The target is a DUF6916 domain-containing protein from Actinomycetota, or possibly one domain of it: MTLDLATAAAADFTPHLETPFTASMPAGDDFRLTLVDVCRGAGGPTREQFTLTFAGGPNPPVRQRILRLDHESLGGLDLFLVPIGPGVDGRQRYEAVFA

The starting binder is an antibody Fv: VH: EVQLVQSGAEVKKPGASVKVSCKASGYTFTDYWMYWVRQAPGQGLEWIGEIFPGTGTTNFNEKFKSRATLTVDTSTSTAYLELSSLRSEDTAVYYCARAGREYYWGQGTLVTVSS VL: DIQMTQSPSSLSASVGDRVTITCKASQNIAIALAWFQQKPGKAPKGLIYSANVLLSGVPSRFSGSGSGTDFTLTISSLQPEDFATYYCQQLFVLPETFGQGTKVEIK

The two are predicted to dock like this:
């Protein structure tokens, strides 16, 4: 069954921590992102709020945009990713907020 | 805490150049895009361009590309905007801003171009 | 370039009023839309990113909505410190562009 992002919850992603996603660019090379954090929020007016953090990608970082991420278990996902600077390991971080 | 401190106000004549500095602290300077934006008196905001200090990569609004130069000095964590061939319509407050989820803005530098 | 059109250009309101400001993009920008506040003589201050996510320290009376081309900033109960000029900004493609601003004045 394909994951529906409109109803997705943090629990759909936590089993996939530290697994790779392939990010596709309309122009330029694809790149790898690793899911490194799933952080639950307080919840929003219409859904559970949570944040996914990915690590990897090029330098300079890709500008905030919708990226197609392909994952072996979750399939294809169109996520709006925002670069938030590198983490302690020096890899760029990207944030997807579900609210 | 992230801080961007800009150089002081400038008064220039038409045809001159101006160089505005923006000293960053509280974060790793080479890891974030630095934007330059201006605001003419009583007007909205206009994006000039950006530089990534870690690689020196730049992108410009085409309106400014022939006259604007963006540079950095990573040893002092300082970004610079140089705008040449100044005109009266270049009179504005010039801002640097560190990009990210949240933008952190400098205090602004008023550049006045008058004969 | 993507043009951002704000409405209204200005408005007068009283403390406690609900204020709604709109921003329209000339093309689809997904949710790559930020809102910020600027008081006279001050640098801009961020409020909302990704169309509807409040930045840390921003009061909950501020909210954002929309995607694609039509976006809204709402202040549910206007406070004295909210009298300012508000701007939207698209961050989807270069050059980044801004709405012309909406000045919120005390009635």
């Amino acid at each position: 069954m394909t994951l529906d992002l409109a109803t997705a919850a943090a629990a759909d992603f936590t089993p996939h921590l530290e697994t790779p996603f392939t990010a596709s660019m309309p122009a330029g090379d694809d790149f790898r992102l690793t899911l490194v954090d799933v952080c639950r929020g307080a919840g929003g007016p219409t859904r559970e709020q949570f944040t996914l953090t990915f690590a990897g990608g090029p330098n300079p970082p890709v500008r905030q945009r919708i990226l197609r991420l392909d994952h072996e278990s979750l399939g294809g996902l169109d996520l709006f990713l925002v670069p938030i600077g590198p983490g302690v390991d020096g890899r760029q971080r990207y944030e997807a907020v579900f609210a | 805490e992230v801080q961007l401190v800009q150089s002081g106000a400038e008064v220039k004549k038409p045809g001159a150049s101006v160089k505005v500095s923006c000293k960053a602290s509280g974060y790793t300077f080479t890891d974030y895009w630095m934007y330059w934006v201006r605001q003419a008196p009583g007007q909205g905001l206009e994006w000039i361009g950006e530089i990534f200090p870690g690689t020196g990569t730049t992108n410009f609004n085409e309106k400014f590309k022939s006259r604007a130069t963006l540079t950095v000095d990573t040893s002092t964590s300082t970004a610079y905007l140089e705008l040449s061939s100044l005109r009266s319509e270049d009179t504005a407050v010039y801002y640097c801003a560190r990009a990210g989820r949240e933008y952190y803005w400098g205090q602004g530098t008023l550049v006045t171009v008058s004969s | 370039d993507i043009q951002m059109t704000q409405s209204p250009s200005s408005l007068s309101a009283s403390v406690g009023d609900r204020v709604t400001i709109t921003c329209k993009a000339s093309q689809n920008i997904a949710i790559a839309l930020a809102w910020f506040q600027q008081k006279p003589g001050k640098a801009p201050k961020g409020l909302i990113y990704s169309a509807n996510v409040l930045l840390s320290g921003v009061p909950s009376r501020f909210s954002g909505s929309g995607s694609g081309t039509d976006f809204t900033l709402t202040i549910s109960s206007l406070q004295p410190e909210d009298f300012a000029t508000y701007y939207c900004q698209q961050l989807f493609v270069l050059p980044e562009t801004f709405g012309q601003g909406t000045k919120v004045e005390i009635k």

The site combines strand residues, including I66, D78, F80, I84, E95 and V97, with loop residues, including N59 to Q64 and A99. Numbering runs sequentially along each chain and follows no antibody scheme. All structures and outcomes here come from computation, with no affinity measured. Each variant is made from, and compared with, the best design so far, called the incumbent.

## Edits across three regions

Heavy F52A, G100L and R101K, together with light Y49R, are predicted to diminish binding sharply. In the starting design, F52 in CDR-H2 rests on target N59, P60 and P61. In CDR-H3, G100 grazes target P83, while R101 lies against I84 and forms a salt bridge with E95. Framework Y49 also hydrogen-bonds to E95. The variant cannot be placed reliably on the target, and no edit can be singled out.

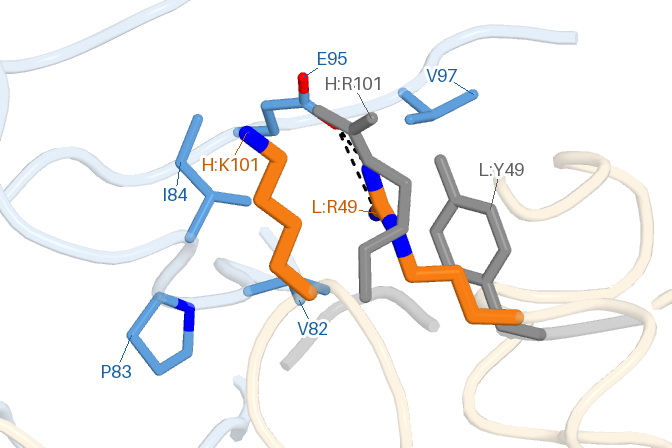
Heavy R101K and light Y49R near target I84 and E95, with old side chains gray, new ones orange and target residues blue. The close-ups each come from a single predicted structure, whose polar contacts are dashed; the description keeps to bonds found in a majority of the models.

## Heavy position 50

With heavy E50Y, the modelled interaction gets much weaker. This CDR-H2 glutamate forms a salt bridge with target R63, and the tyrosine variant finds no dependable binding mode. A bulky, neutral ring probably makes a poor partner for the arginine.

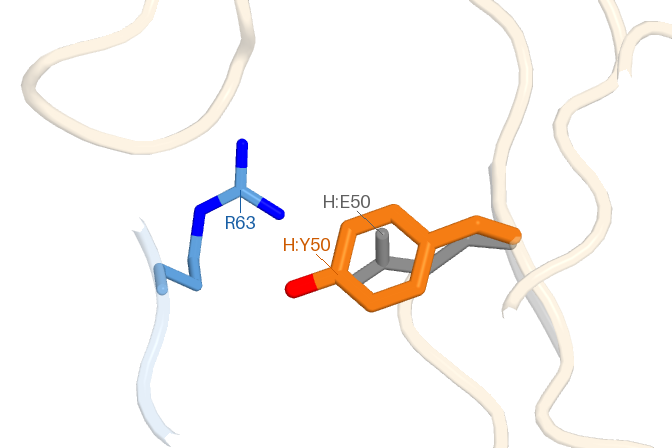
Heavy E50Y, laid onto the incumbent's pose, beside target R63.

## Light position 32

Light A32Y is predicted to destabilize the complex severely. The CDR-L1 alanine sits against target F80, whereas the variant's placement is uncertain. A site that fits a methyl group may have no room for a phenol ring.

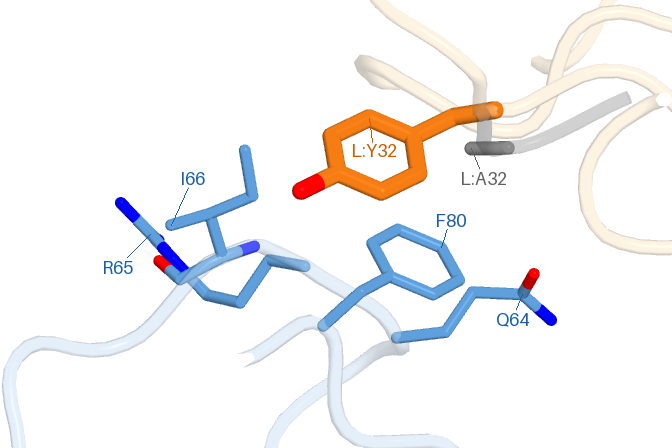
Light A32Y, laid onto the incumbent's pose, near target I66 and F80.

## Heavy position 101

Heavy R101Y gives a far poorer predicted binder. No credible complex emerges once the arginine that touches target I84 and pairs with E95 is gone. Tyrosine can offer nonpolar surface and a hydrogen bond, so the missing positive charge is a plausible cause.

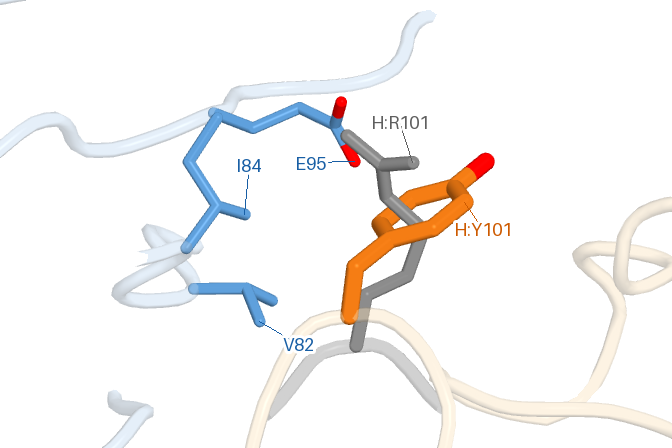
Heavy R101Y, laid onto the incumbent's pose, near target I84 and E95.

## Light position 31

The light I31K variant is predicted to bind worse. Isoleucine in CDR-L1 leans on target F80, but lysine makes no lasting contact, and the antibody shifts. Heavy F52 trades target P60 for P86, heavy D31 and Y32 lose P86 and G85, and light F92 gains a backbone hydrogen bond to R65. Nonpolar contact with F80 seems to help hold the orientation.

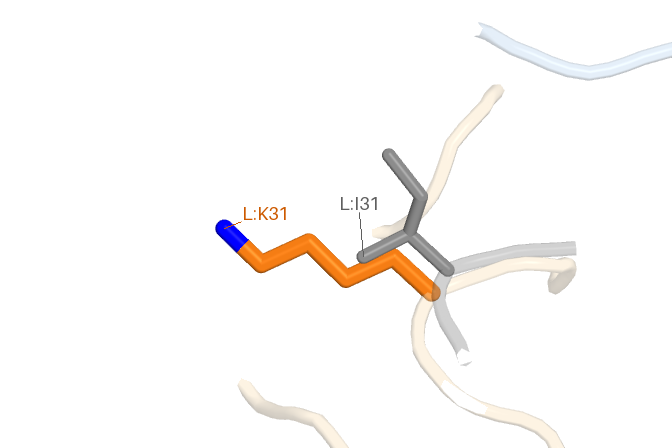
Light I31K, with the old binder laid onto the new pose and no target residue close enough to draw.

## Heavy position 52

Heavy F52E is predicted to diminish binding greatly. Phenylalanine covers the target's N59 to P61 loop, while glutamate leaves the complex without a well-defined arrangement. Proline rings stack well on aromatic faces, which a carboxylate presumably cannot replace.

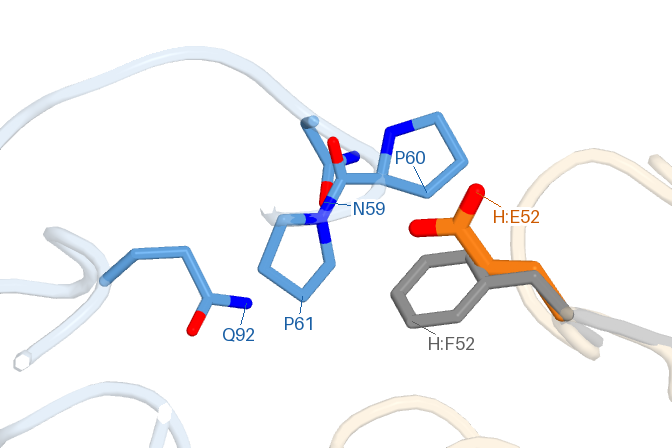
Heavy F52E, laid onto the incumbent's pose, by target N59, P60 and P61.

## Light position 96

After light E96D, the modelled interaction gets stronger, and this variant becomes the incumbent. The CDR-L3 acid keeps its salt bridge with target R63, though it no longer packs against that residue. Elsewhere, light N52 gains a hydrogen bond to the backbone of target A99, and light L91 reaches F80. The shorter acid may let the light chain settle more snugly.

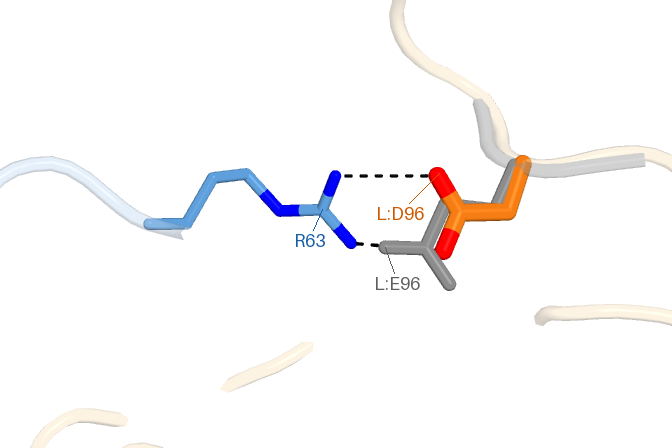
Light E96D beside target R63, with the old binder laid onto the new pose.

## Light position 91

Light L91M leaves predicted binding essentially unchanged, so the incumbent stays. Both side chains at this CDR-L3 position touch target Q64 and F80. Their similar size and nonpolar character apparently make them interchangeable here.

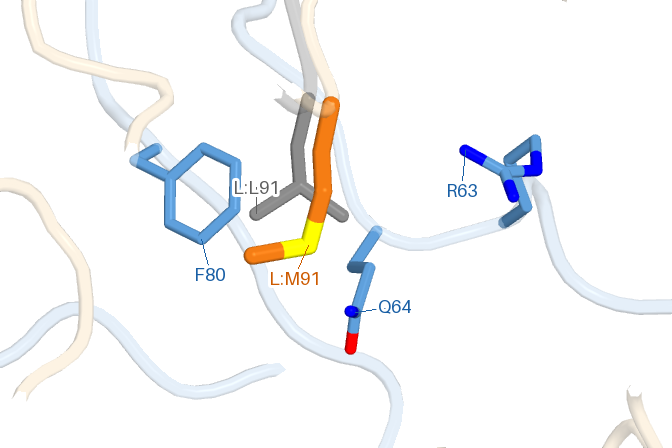
Light L91M near target Q64 and F80.

## Light position 30

Light A30K is predicted to boost binding and is carried forward. Alanine in CDR-L1 touches target I66. Lysine keeps that contact and extends to D78, lying against it and forming a salt bridge. The benefit may come from the longer side chain, the complementary charge, or both.

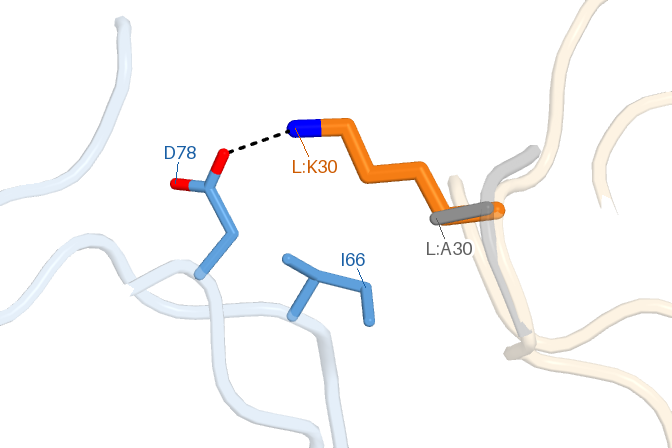
Light A30K with target I66 and D78.

## Light position 53

Light V53L makes a poorer predicted binder. Valine in CDR-L2 rests on target V97. Leucine touches A99 as well, but neighboring light N52 loses its hydrogen bond to the A99 backbone. The extra bulk appears to cost a polar contact worth more than the added packing.

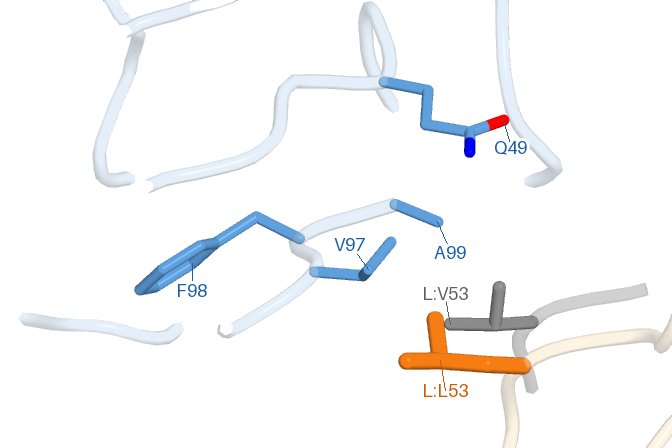
Light V53L near target V97 and A99.

## Heavy position 101 again

With heavy R101L, the antibody is predicted to bind far worse. The incumbent's arginine still pairs with target E95, and the leucine variant has no trustworthy placement. Aliphatic and aromatic replacements now give the same result, strengthening the inference that charge matters here.

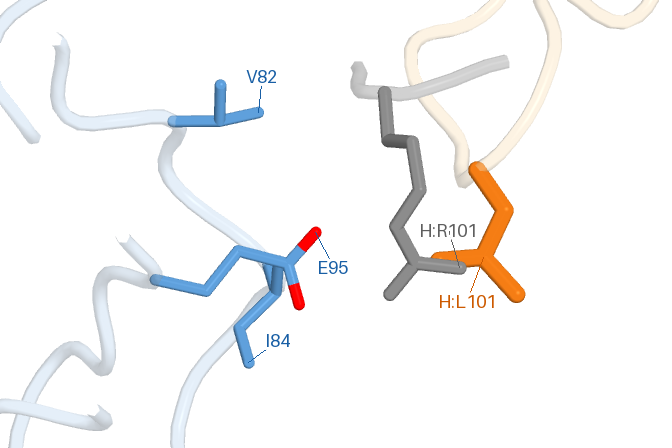
Heavy R101L, laid onto the incumbent's pose, near target I84 and E95.

## Heavy position 52 again

The modelled interaction becomes far weaker with heavy F52M. Methionine touches target P60 and P61, just as phenylalanine does. However, heavy W33 moves from target P60 to V62, and heavy Y32 loses both its packing on I84 and its hydrogen bond to that residue's backbone. The flat, rigid ring may position neighboring contacts in a way a flexible chain cannot.

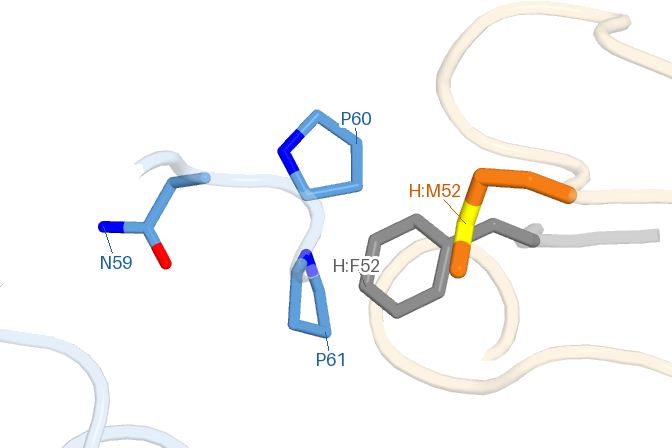
Heavy F52M against target N59, P60 and P61.

## Heavy position 35

Heavy Y35W is predicted to bind about as well as the incumbent, which is retained. Tyrosine in CDR-H1 hydrogen-bonds to target R63, whereas tryptophan only brushes Q64. Light Y49 meanwhile gains contact with target F80. Either the hydrogen bond contributes little or the new packing offsets its loss.

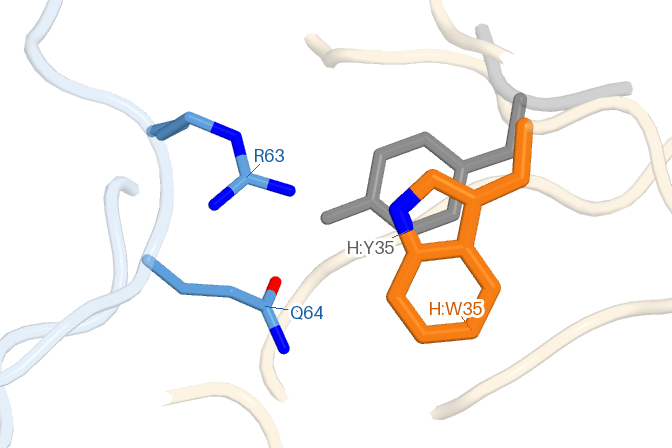
Heavy Y35W near target R63 and Q64.

## Three heavy loops and CDR-L2

Combining heavy Y35A, F52L and Y103V with light N52D is predicted to destabilize the complex greatly. In the incumbent, Y35 bonds to target R63, F52 covers P60 and P61, Y103 in CDR-H3 grazes Q64, and N52 both touches A99 and bonds to its backbone. The variant yields no reliable structure of the complex. Losing the ring at heavy 52 could suffice, but these edits cannot be disentangled.

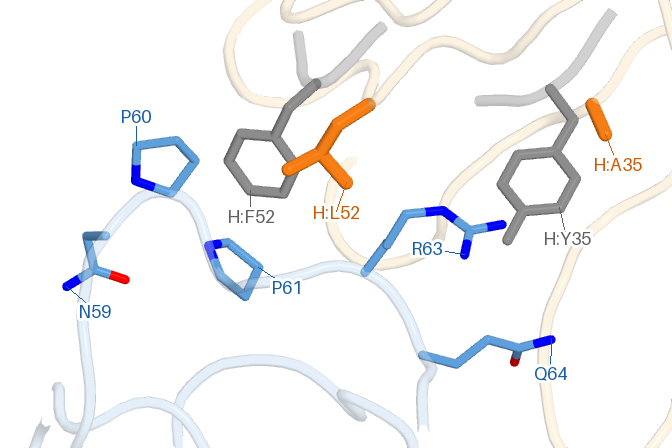
Heavy F52L and Y35A near target P60, P61, R63 and Q64.

## Two heavy loops and CDR-L3

Heavy Y32H and E50D, with light F92D and L94I, give a better predicted binder, which becomes the incumbent. Heavy D50 preserves the salt bridge with target R63, and light I94 packs on R63 as leucine did. Light D92 keeps phenylalanine's contact with target I66 and adds a hydrogen bond to its backbone. Heavy Y35 gains one to Q64.

There are losses too. Heavy H32 only skims target I84 and G85, giving up tyrosine's packing and backbone hydrogen bond at I84, and light K30 loses its salt bridge with D78. The new hydrogen bonds may outweigh these costs, but the gain belongs to the edits as a set.

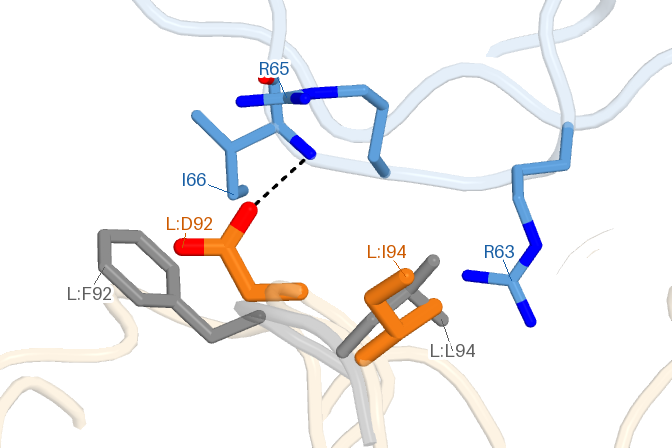
Light F92D and L94I near target R63, R65 and I66.

## CDR-H2 and two light loops

Heavy F52V and T55D, plus light A32W and L91R, are predicted to diminish binding drastically. Beforehand, F52 and T55 share target P60, with F52 also on P61, while A32 touches I66 and F80, and L91 touches Q64 and F80. Afterward, no convincing arrangement remains. Ring loss at heavy 52 and bulk at light 32 echo earlier variants, although neither is isolated here.

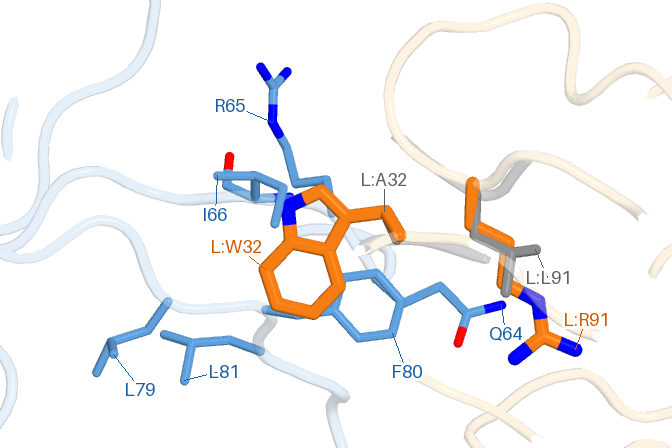
Light A32W and L91R, laid onto the incumbent's pose, near target Q64, I66 and F80.

## What the predictions favor

The best design carries heavy Y32H and E50D and light A30K, F92D, L94I and E96D. It has a confidently modelled interface and is predicted to bind far better than the starting antibody.

Its sequence is: VH: EVQLVQSGAEVKKPGASVKVSCKASGYTFTDHWMYWVRQAPGQGLEWIGDIFPGTGTTNFNEKFKSRATLTVDTSTSTAYLELSSLRSEDTAVYYCARAGREYYWGQGTLVTVSS VL: DIQMTQSPSSLSASVGDRVTITCKASQNIKIALAWFQQKPGKAPKGLIYSANVLLSGVPSRFSGSGSGTDFTLTISSLQPEDFATYYCQQLDVIPDTFGQGTKVEIK

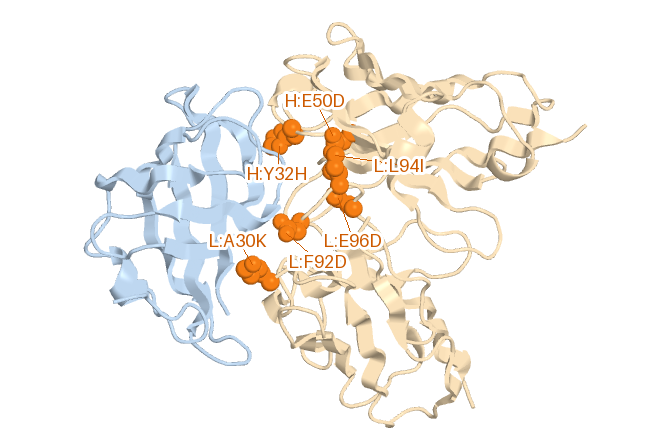
The whole final complex, with the target pale blue, the binder pale orange and side chains that differ from the start as orange spheres.

The predictions favor acids at heavy 50 and light 96 around target R63, with aspartate preferred at light 96, and arginine at heavy 101 opposite E95. Target P60 and P61 call for phenylalanine at heavy 52, where every replacement tried, alone or in combination, is a much poorer predicted binder.

Target F80 is best served by nonpolar light residues: isoleucine at 31, a small alanine at 32, and leucine or methionine at 91. Lysine at light 30 suits the I66 and D78 surface, even though its salt bridge does not persist. Backbone hydrogen bonds from light N52 to target A99 and from light D92 to I66 accompany predicted gains, without being tested in isolation.

The changes to avoid are those that remove the charged partners of target R63 or E95, take the aromatic ring off the proline loop, put lysine at light 31, or add bulk at light 32 or 53.